# Side-chain requirements of an antibody Fv modelled against a FeoA-like protein

The surface covered by the binder combined a helix, neighbouring strands and loops, and the flexible-looking N-terminal segment of the target, a ferrous iron transporter FeoA-like domain-containing protein from Hyphomicrobiaceae. All structures and binding effects described here were predicted by computation, not measured.

Target sequence: MSAGGLPLAMAGTDERVKVVAVSGDQNDQRRLFDLGIVVGKELTVTQRQTDGRMVVALGDLRLALGVGVTRKILVVPVSDVETR

Starting Fv: VH: QVQLQQSDAELVKPGASVKISCKASGYFFLQHLYHWAKQKPEQGLEWIGYIGPYGGDTKYNEKFKGKATLTADKSSSTAYMQLNSLTSEDSAVYFCKRDLPDHWGQGTTLTVSS VL: DIQMTQSPASLSVSVGETVTITCRASENIKKLLAWYQQKQGKSPQLLVYAADILEDGVPSRFSGSGSGTQYSLKINSLQSEDFGSYYCQHYLYPPFTFGGGTRLEIK

Residues are numbered sequentially along each chain, with binder residues marked VH or VL. Each variant was compared with the template, the best design up to that point.

## 1. VL L32Y

VL Leu32, in CDR-L1, had no stable contact with the target. With tyrosine in its place, predicted affinity fell. No reliable pose emerged, and the contacts offered no explanation.

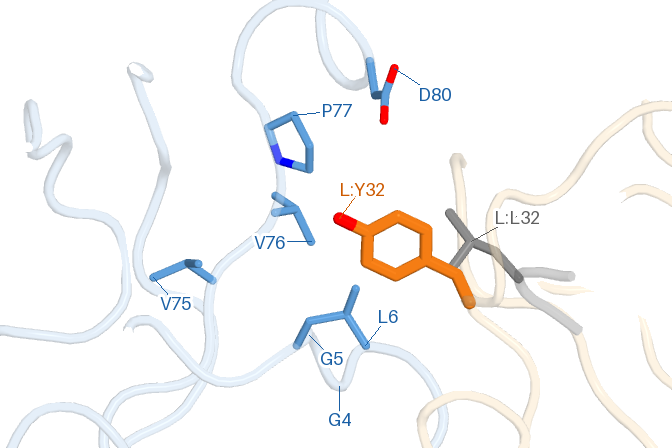
VL L32Y near target Gly5, Leu6, Val76 and Pro77, with the old side chain gray, the new one orange and target residues blue. These views use one predicted model apiece and draw its polar contacts as dashes; some don't hold up in repeat predictions, and the text doesn't count them.

## 2. VH L30G and VL Y91S

VH Leu30 (CDR-H1) lay against target Phe33, while VL Tyr91 (CDR-L3) rested on target Met1, Ala3 and Gly4. Together, the mutations were predicted to diminish binding greatly. The complex could not be modelled with confidence, and since both removed packing surface, this variant could not separate their effects.

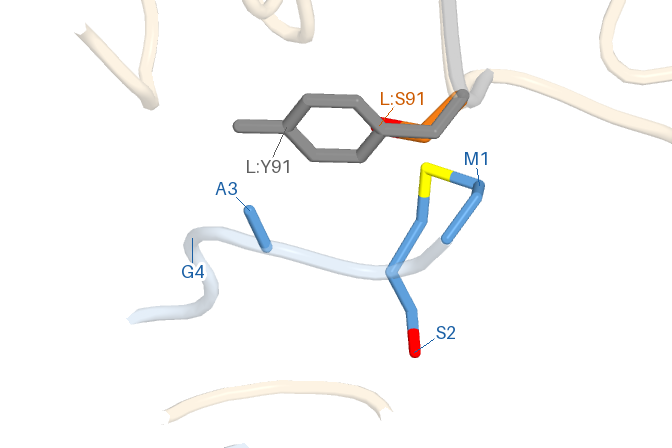
VL Y91S beside target Met1 to Gly4, with the variant superimposed on the template pose.

## 3. VH Q31F

VH Gln31, in CDR-H1, touched target Val22, Gln29 and Phe33 and hydrogen-bonded to the backbone of target Gln29, Ile37 and Val39. The phenylalanine variant was a far poorer predicted binder. Its pose was uncertain, but a phenyl ring cannot replace an amide's hydrogen bonds and probably left those backbone groups unsatisfied.

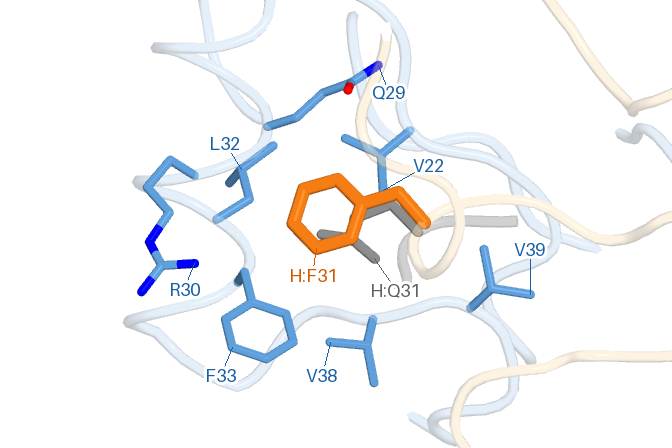
VH Q31F among target Val22, Gln29, Phe33 and Val39.

## 4. VH Y54L and VH D99N

VH Tyr54 (CDR-H2) covered target Phe33 and Val38, and VH Asp99 (CDR-H3) adjoined target Ser2. The pair was disfavored by the calculation, which gave no dependable pose. Loss of the ring, the charge or both may have been responsible.

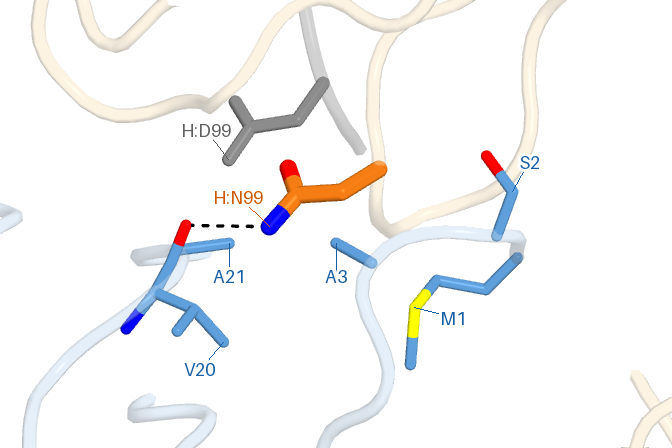
VH D99N near target Met1, Ser2, Ala3 and Ala21.

## 5. VH Q31L

Leucine replaced VH Gln31, the amide bonded to the backbone of target Gln29, Ile37 and Val39. Predicted affinity decreased sharply, and the docking was unresolved. Leucine is close to glutamine in size, so this result, like that for phenylalanine, pointed to lost polarity more than to excess bulk.

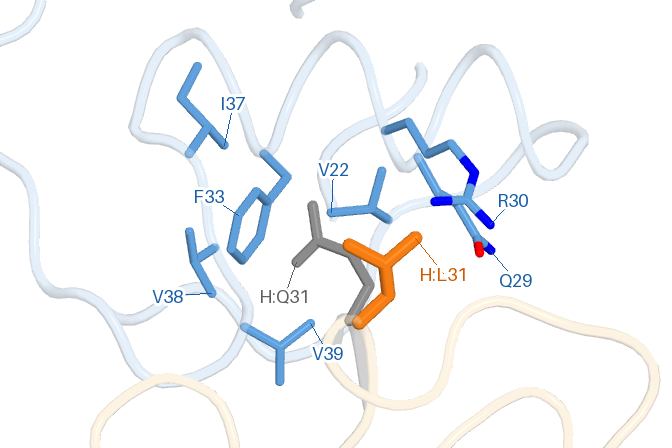
VH Q31L beside target Gln29, Ile37 and Val39, overlaid on the template pose.

## 6. VH G26P and VL Y93S

The backbone of VH Gly26 (CDR-H1) hydrogen-bonded to target Gln26, and VL Tyr93 (CDR-L3) leaned on target Arg84. The calculation strongly disfavored this variant and settled on no clear pose. Proline restricts the backbone and lacks an amide hydrogen, while serine offers little packing surface; either change could have mattered.

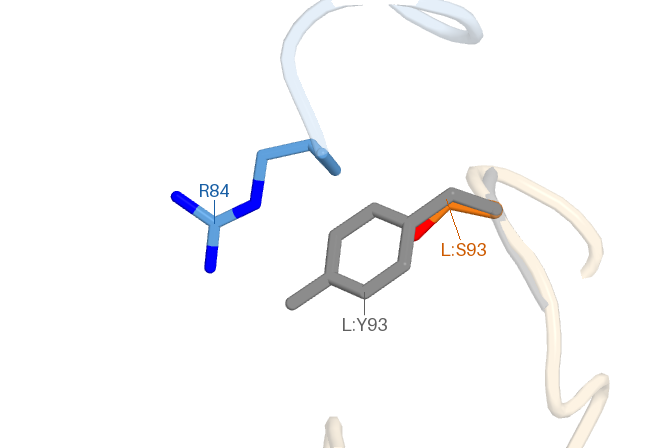
VL Y93S and target Arg84, with the variant placed in the template pose.

## 7. VH H35I and VL Y91W

VH His35 (CDR-H1) only grazed target Met1, whereas VL Tyr91 packed against target Met1, Ala3 and Gly4. Predicted affinity fell steeply, leaving no trustworthy model. Tryptophan may have crowded the target's N-terminus, although the lost histidine could also have contributed.

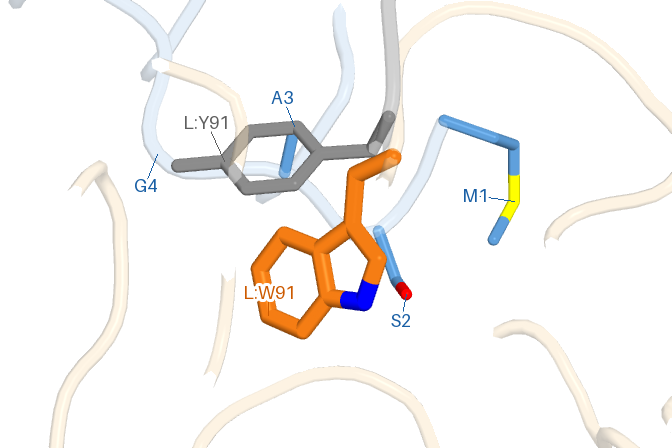
VL Y91W alongside target Met1 to Gly4.

## 8. VH Y54N

The ring of VH Tyr54 lay over target Phe33 and Val38. Asparagine was predicted to diminish binding markedly. The binder could not be placed reliably, but a short polar side chain was presumably a poor cover for this hydrophobic patch.

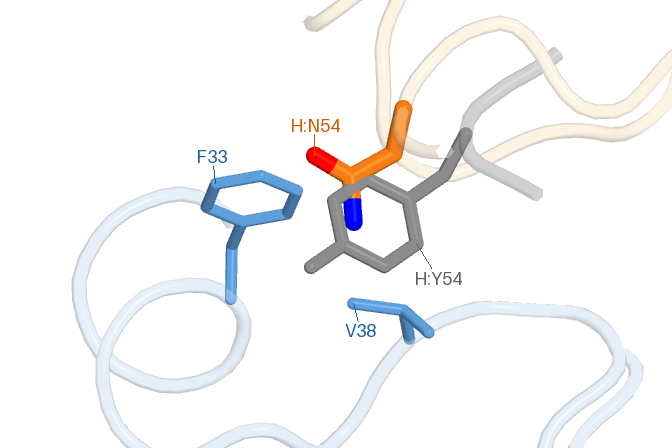
VH Y54N opposite target Phe33 and Val38.

## 9. VH F28L and VH Y54M

VH Phe28 (CDR-H1) sat on the target helix at Gln29, Arg30 and Phe33, and VH Tyr54 met target Phe33 and Val38. The double mutant was a much poorer predicted binder, with no well-defined pose. Both replacements were hydrophobic, suggesting that aromatic shape or size mattered at one or both positions.

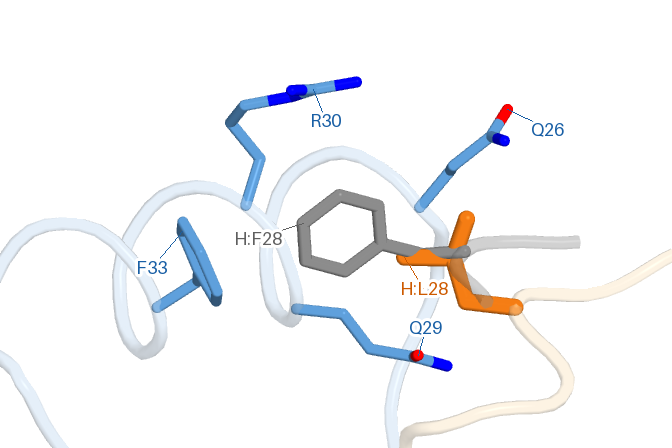
VH F28L near target Gln26, Gln29, Arg30 and Phe33.

## 10. VH G26Q and VL Y91I

VH Gly26 made a backbone hydrogen bond to target Gln26, and VL Tyr91 contacted target Met1, Ala3 and Gly4. A large decrease in predicted affinity followed, and the pose was indeterminate. The VH loop may have needed glycine's flexibility, or branched isoleucine may have fitted badly against the N-terminus.

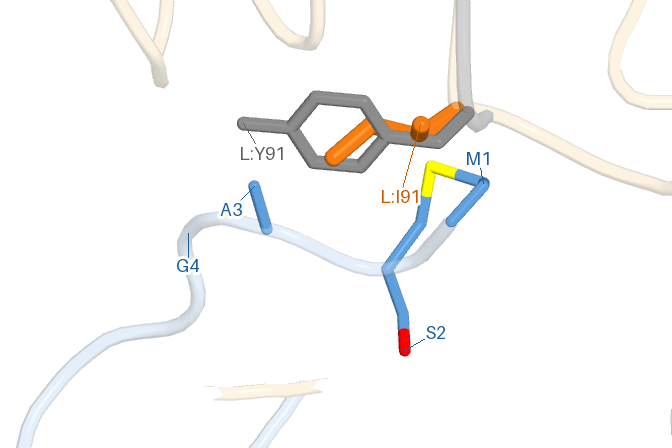
VL Y91I beside target Met1 to Gly4, superimposed on the template pose.

## 11. VL Y91S

Serine alone replaced VL Tyr91, the ring resting on target Met1, Ala3 and Gly4. Predicted affinity rose, and this variant became the template.

VL Ser91 packed against target Met1 and Gly4 and hydrogen-bonded to the Gly4 backbone. The pose shifted: VH Gln31 gained packing with target Val39, VH Tyr54 reached target Lys41, and VH Lys97 bonded to target Ser2. A small hydroxyl side chain probably gave the N-terminus room and a polar partner, unlike tryptophan or isoleucine. By inference, the loss in variant 2 arose from VH L30G, alone or in combination.

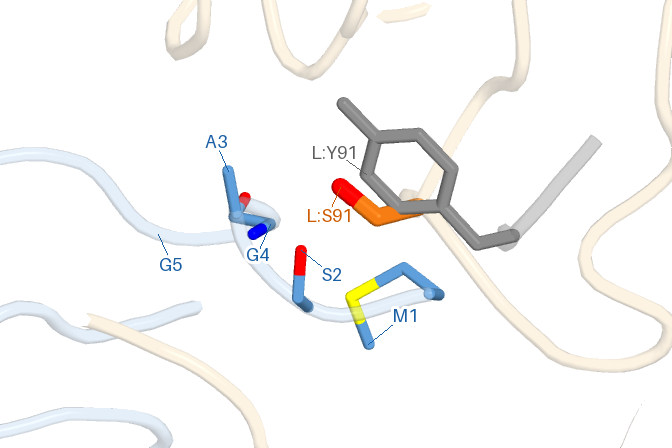
VL Y91S with target Met1 to Gly5.

## 12. VH H32N and VL Y93R

In the template, VH His32 (CDR-H1) hydrogen-bonded to target Gln29, and VL Tyr93 merely brushed target Asp80 and Val81. These mutations were heavily disfavored by the calculation. No convincing pose was obtained; the shorter asparagine may have missed target Gln29, but the arginine's share was unknown.

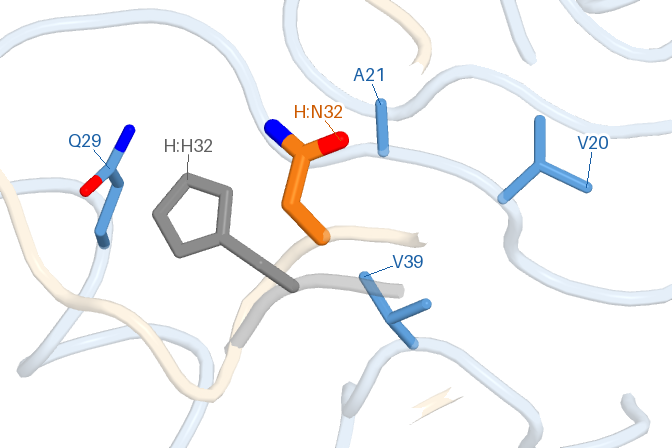
VH H32N near target Val20, Ala21, Gln29 and Val39.

## 13. VL L32Y and VL P94D

VL Leu32 by now touched target Gly5, Leu6 and Val76, while VL Pro94 (CDR-L3) had no persistent contact. The pair was predicted to boost binding and was carried forward.

VL Tyr32 kept the leucine's partners and added target Pro77, whereas VL Asp94 made no lasting contact. VH Gly26 and Tyr27 engaged target Gln26, and a hydrogen bond from VL Tyr36 moved from target Ser2 to the Met1 backbone. VH Tyr54 lost target Lys41, and VH Lys97 lost its bond to target Ser2. Tyrosine, disfavored in variant 1, perhaps helped once the shifted pose gave its ring a nonpolar surface, though an indirect effect of the aspartate remained possible.

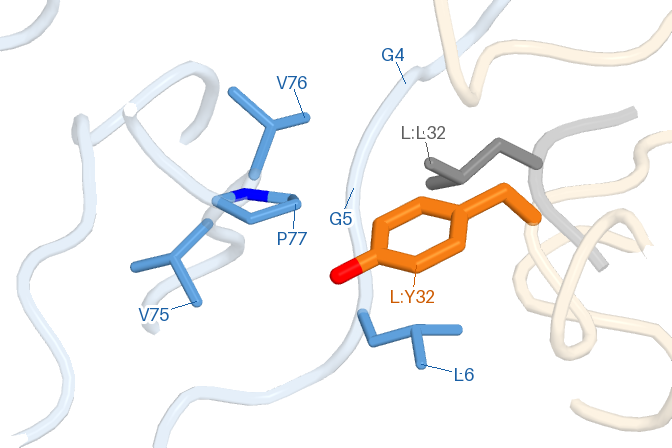
VL L32Y against target Gly5, Leu6, Val76 and Pro77.

## 14. VH D57S and VL F96W

VH Asp57 (CDR-H2) formed a salt bridge with target Lys18, and VL Phe96 (CDR-L3) lacked a consistent contact. This variant was a better predicted binder and replaced the template.

VH Ser57 hydrogen-bonded to target Lys18, and VL Trp96 packed against target Met1. VH Tyr54 regained target Lys41, while VH Gln31 lost target Val22. The larger indole plausibly helped enclose the methionine, and a neutral partner apparently sufficed for the lysine, but neither mutation was tested alone.

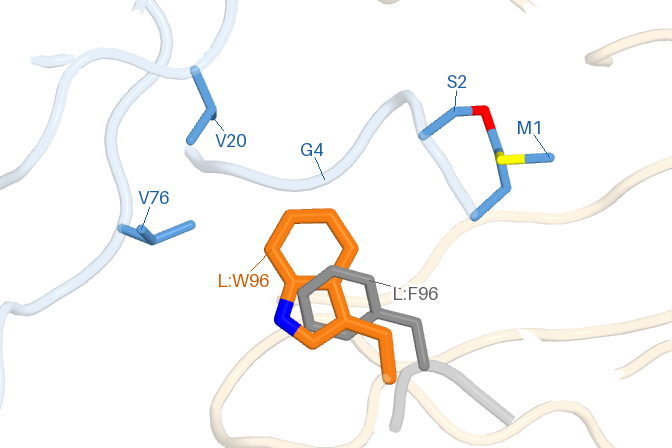
VL F96W near target Met1, Ser2 and Gly4.

## 15. VH H32N and VH L100G

VH His32 hydrogen-bonded to target Gln29, and VH Leu100 (CDR-H3) lay on target Ala21, Ser23 and Leu74. Predicted affinity decreased, so the template was retained.

VH Asn32 made only glancing contact with target Gln29 and Val39. The VH Gly100 backbone bonded to target Gln29 and to the Met1 backbone. VH Phe28 gained target Gln29 and VH Asp99 gained target Ser2, but VH His35 and Lys97 lost their packing on target Met1, and VH His35 its bond to the Ser2 backbone. The new contacts probably did not offset these losses and the missing leucine packing and histidine bond.

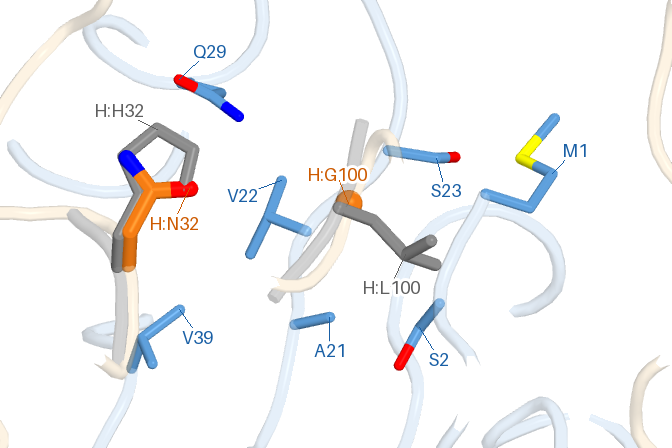
VH L100G and VH H32N near target Met1, Ala21, Ser23 and Gln29.

## What the predictions favor at this surface

The best design was variant 14, carrying VH D57S and VL L32Y, Y91S, P94D and F96W. It had a confidently modelled interface and was a far better predicted binder than the starting Fv.

Final Fv: VH: QVQLQQSDAELVKPGASVKISCKASGYFFLQHLYHWAKQKPEQGLEWIGYIGPYGGSTKYNEKFKGKATLTADKSSSTAYMQLNSLTSEDSAVYFCKRDLPDHWGQGTTLTVSS VL: DIQMTQSPASLSVSVGETVTITCRASENIKKYLAWYQQKQGKSPQLLVYAADILEDGVPSRFSGSGSGTQYSLKINSLQSEDFGSYYCQHSLYDPWTFGGGTRLEIK

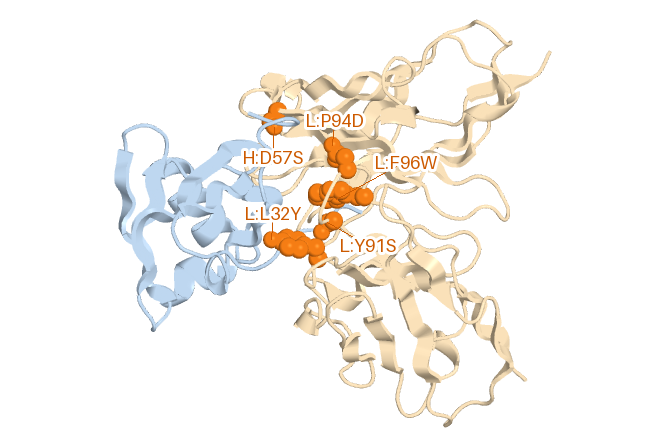
The final complex, with the target pale blue, the binder pale orange and side chains that differ from the start as orange spheres.

Around the target helix, the predictions favored the original residues. Single mutations supported an amide at VH 31, bonding to target backbone, and tyrosine at VH 54, over target Phe33 and Val38. Paired mutations gave less direct support for VH Gly26, Phe28, Leu30 and His32, and for VH Leu100 on the adjacent surface.

At the target's N-terminus, they favored a small hydroxyl side chain at VL 91, which in the final model bonded to the backbone of target Gly5. Target Met1 was surrounded by aromatic residues, including VL Trp96, VL Phe98, VH Trp47 and VH Trp104. With VL Ser91 present, tyrosine at VL 32 suited target Val76 and Pro77, and serine at VH 57 was an adequate partner for target Lys18.

The changes to avoid, on these predictions, were hydrophobic replacements for VH Gln31, loss of the rings or leucine flanking target Phe33, and probably bulk at VL 91.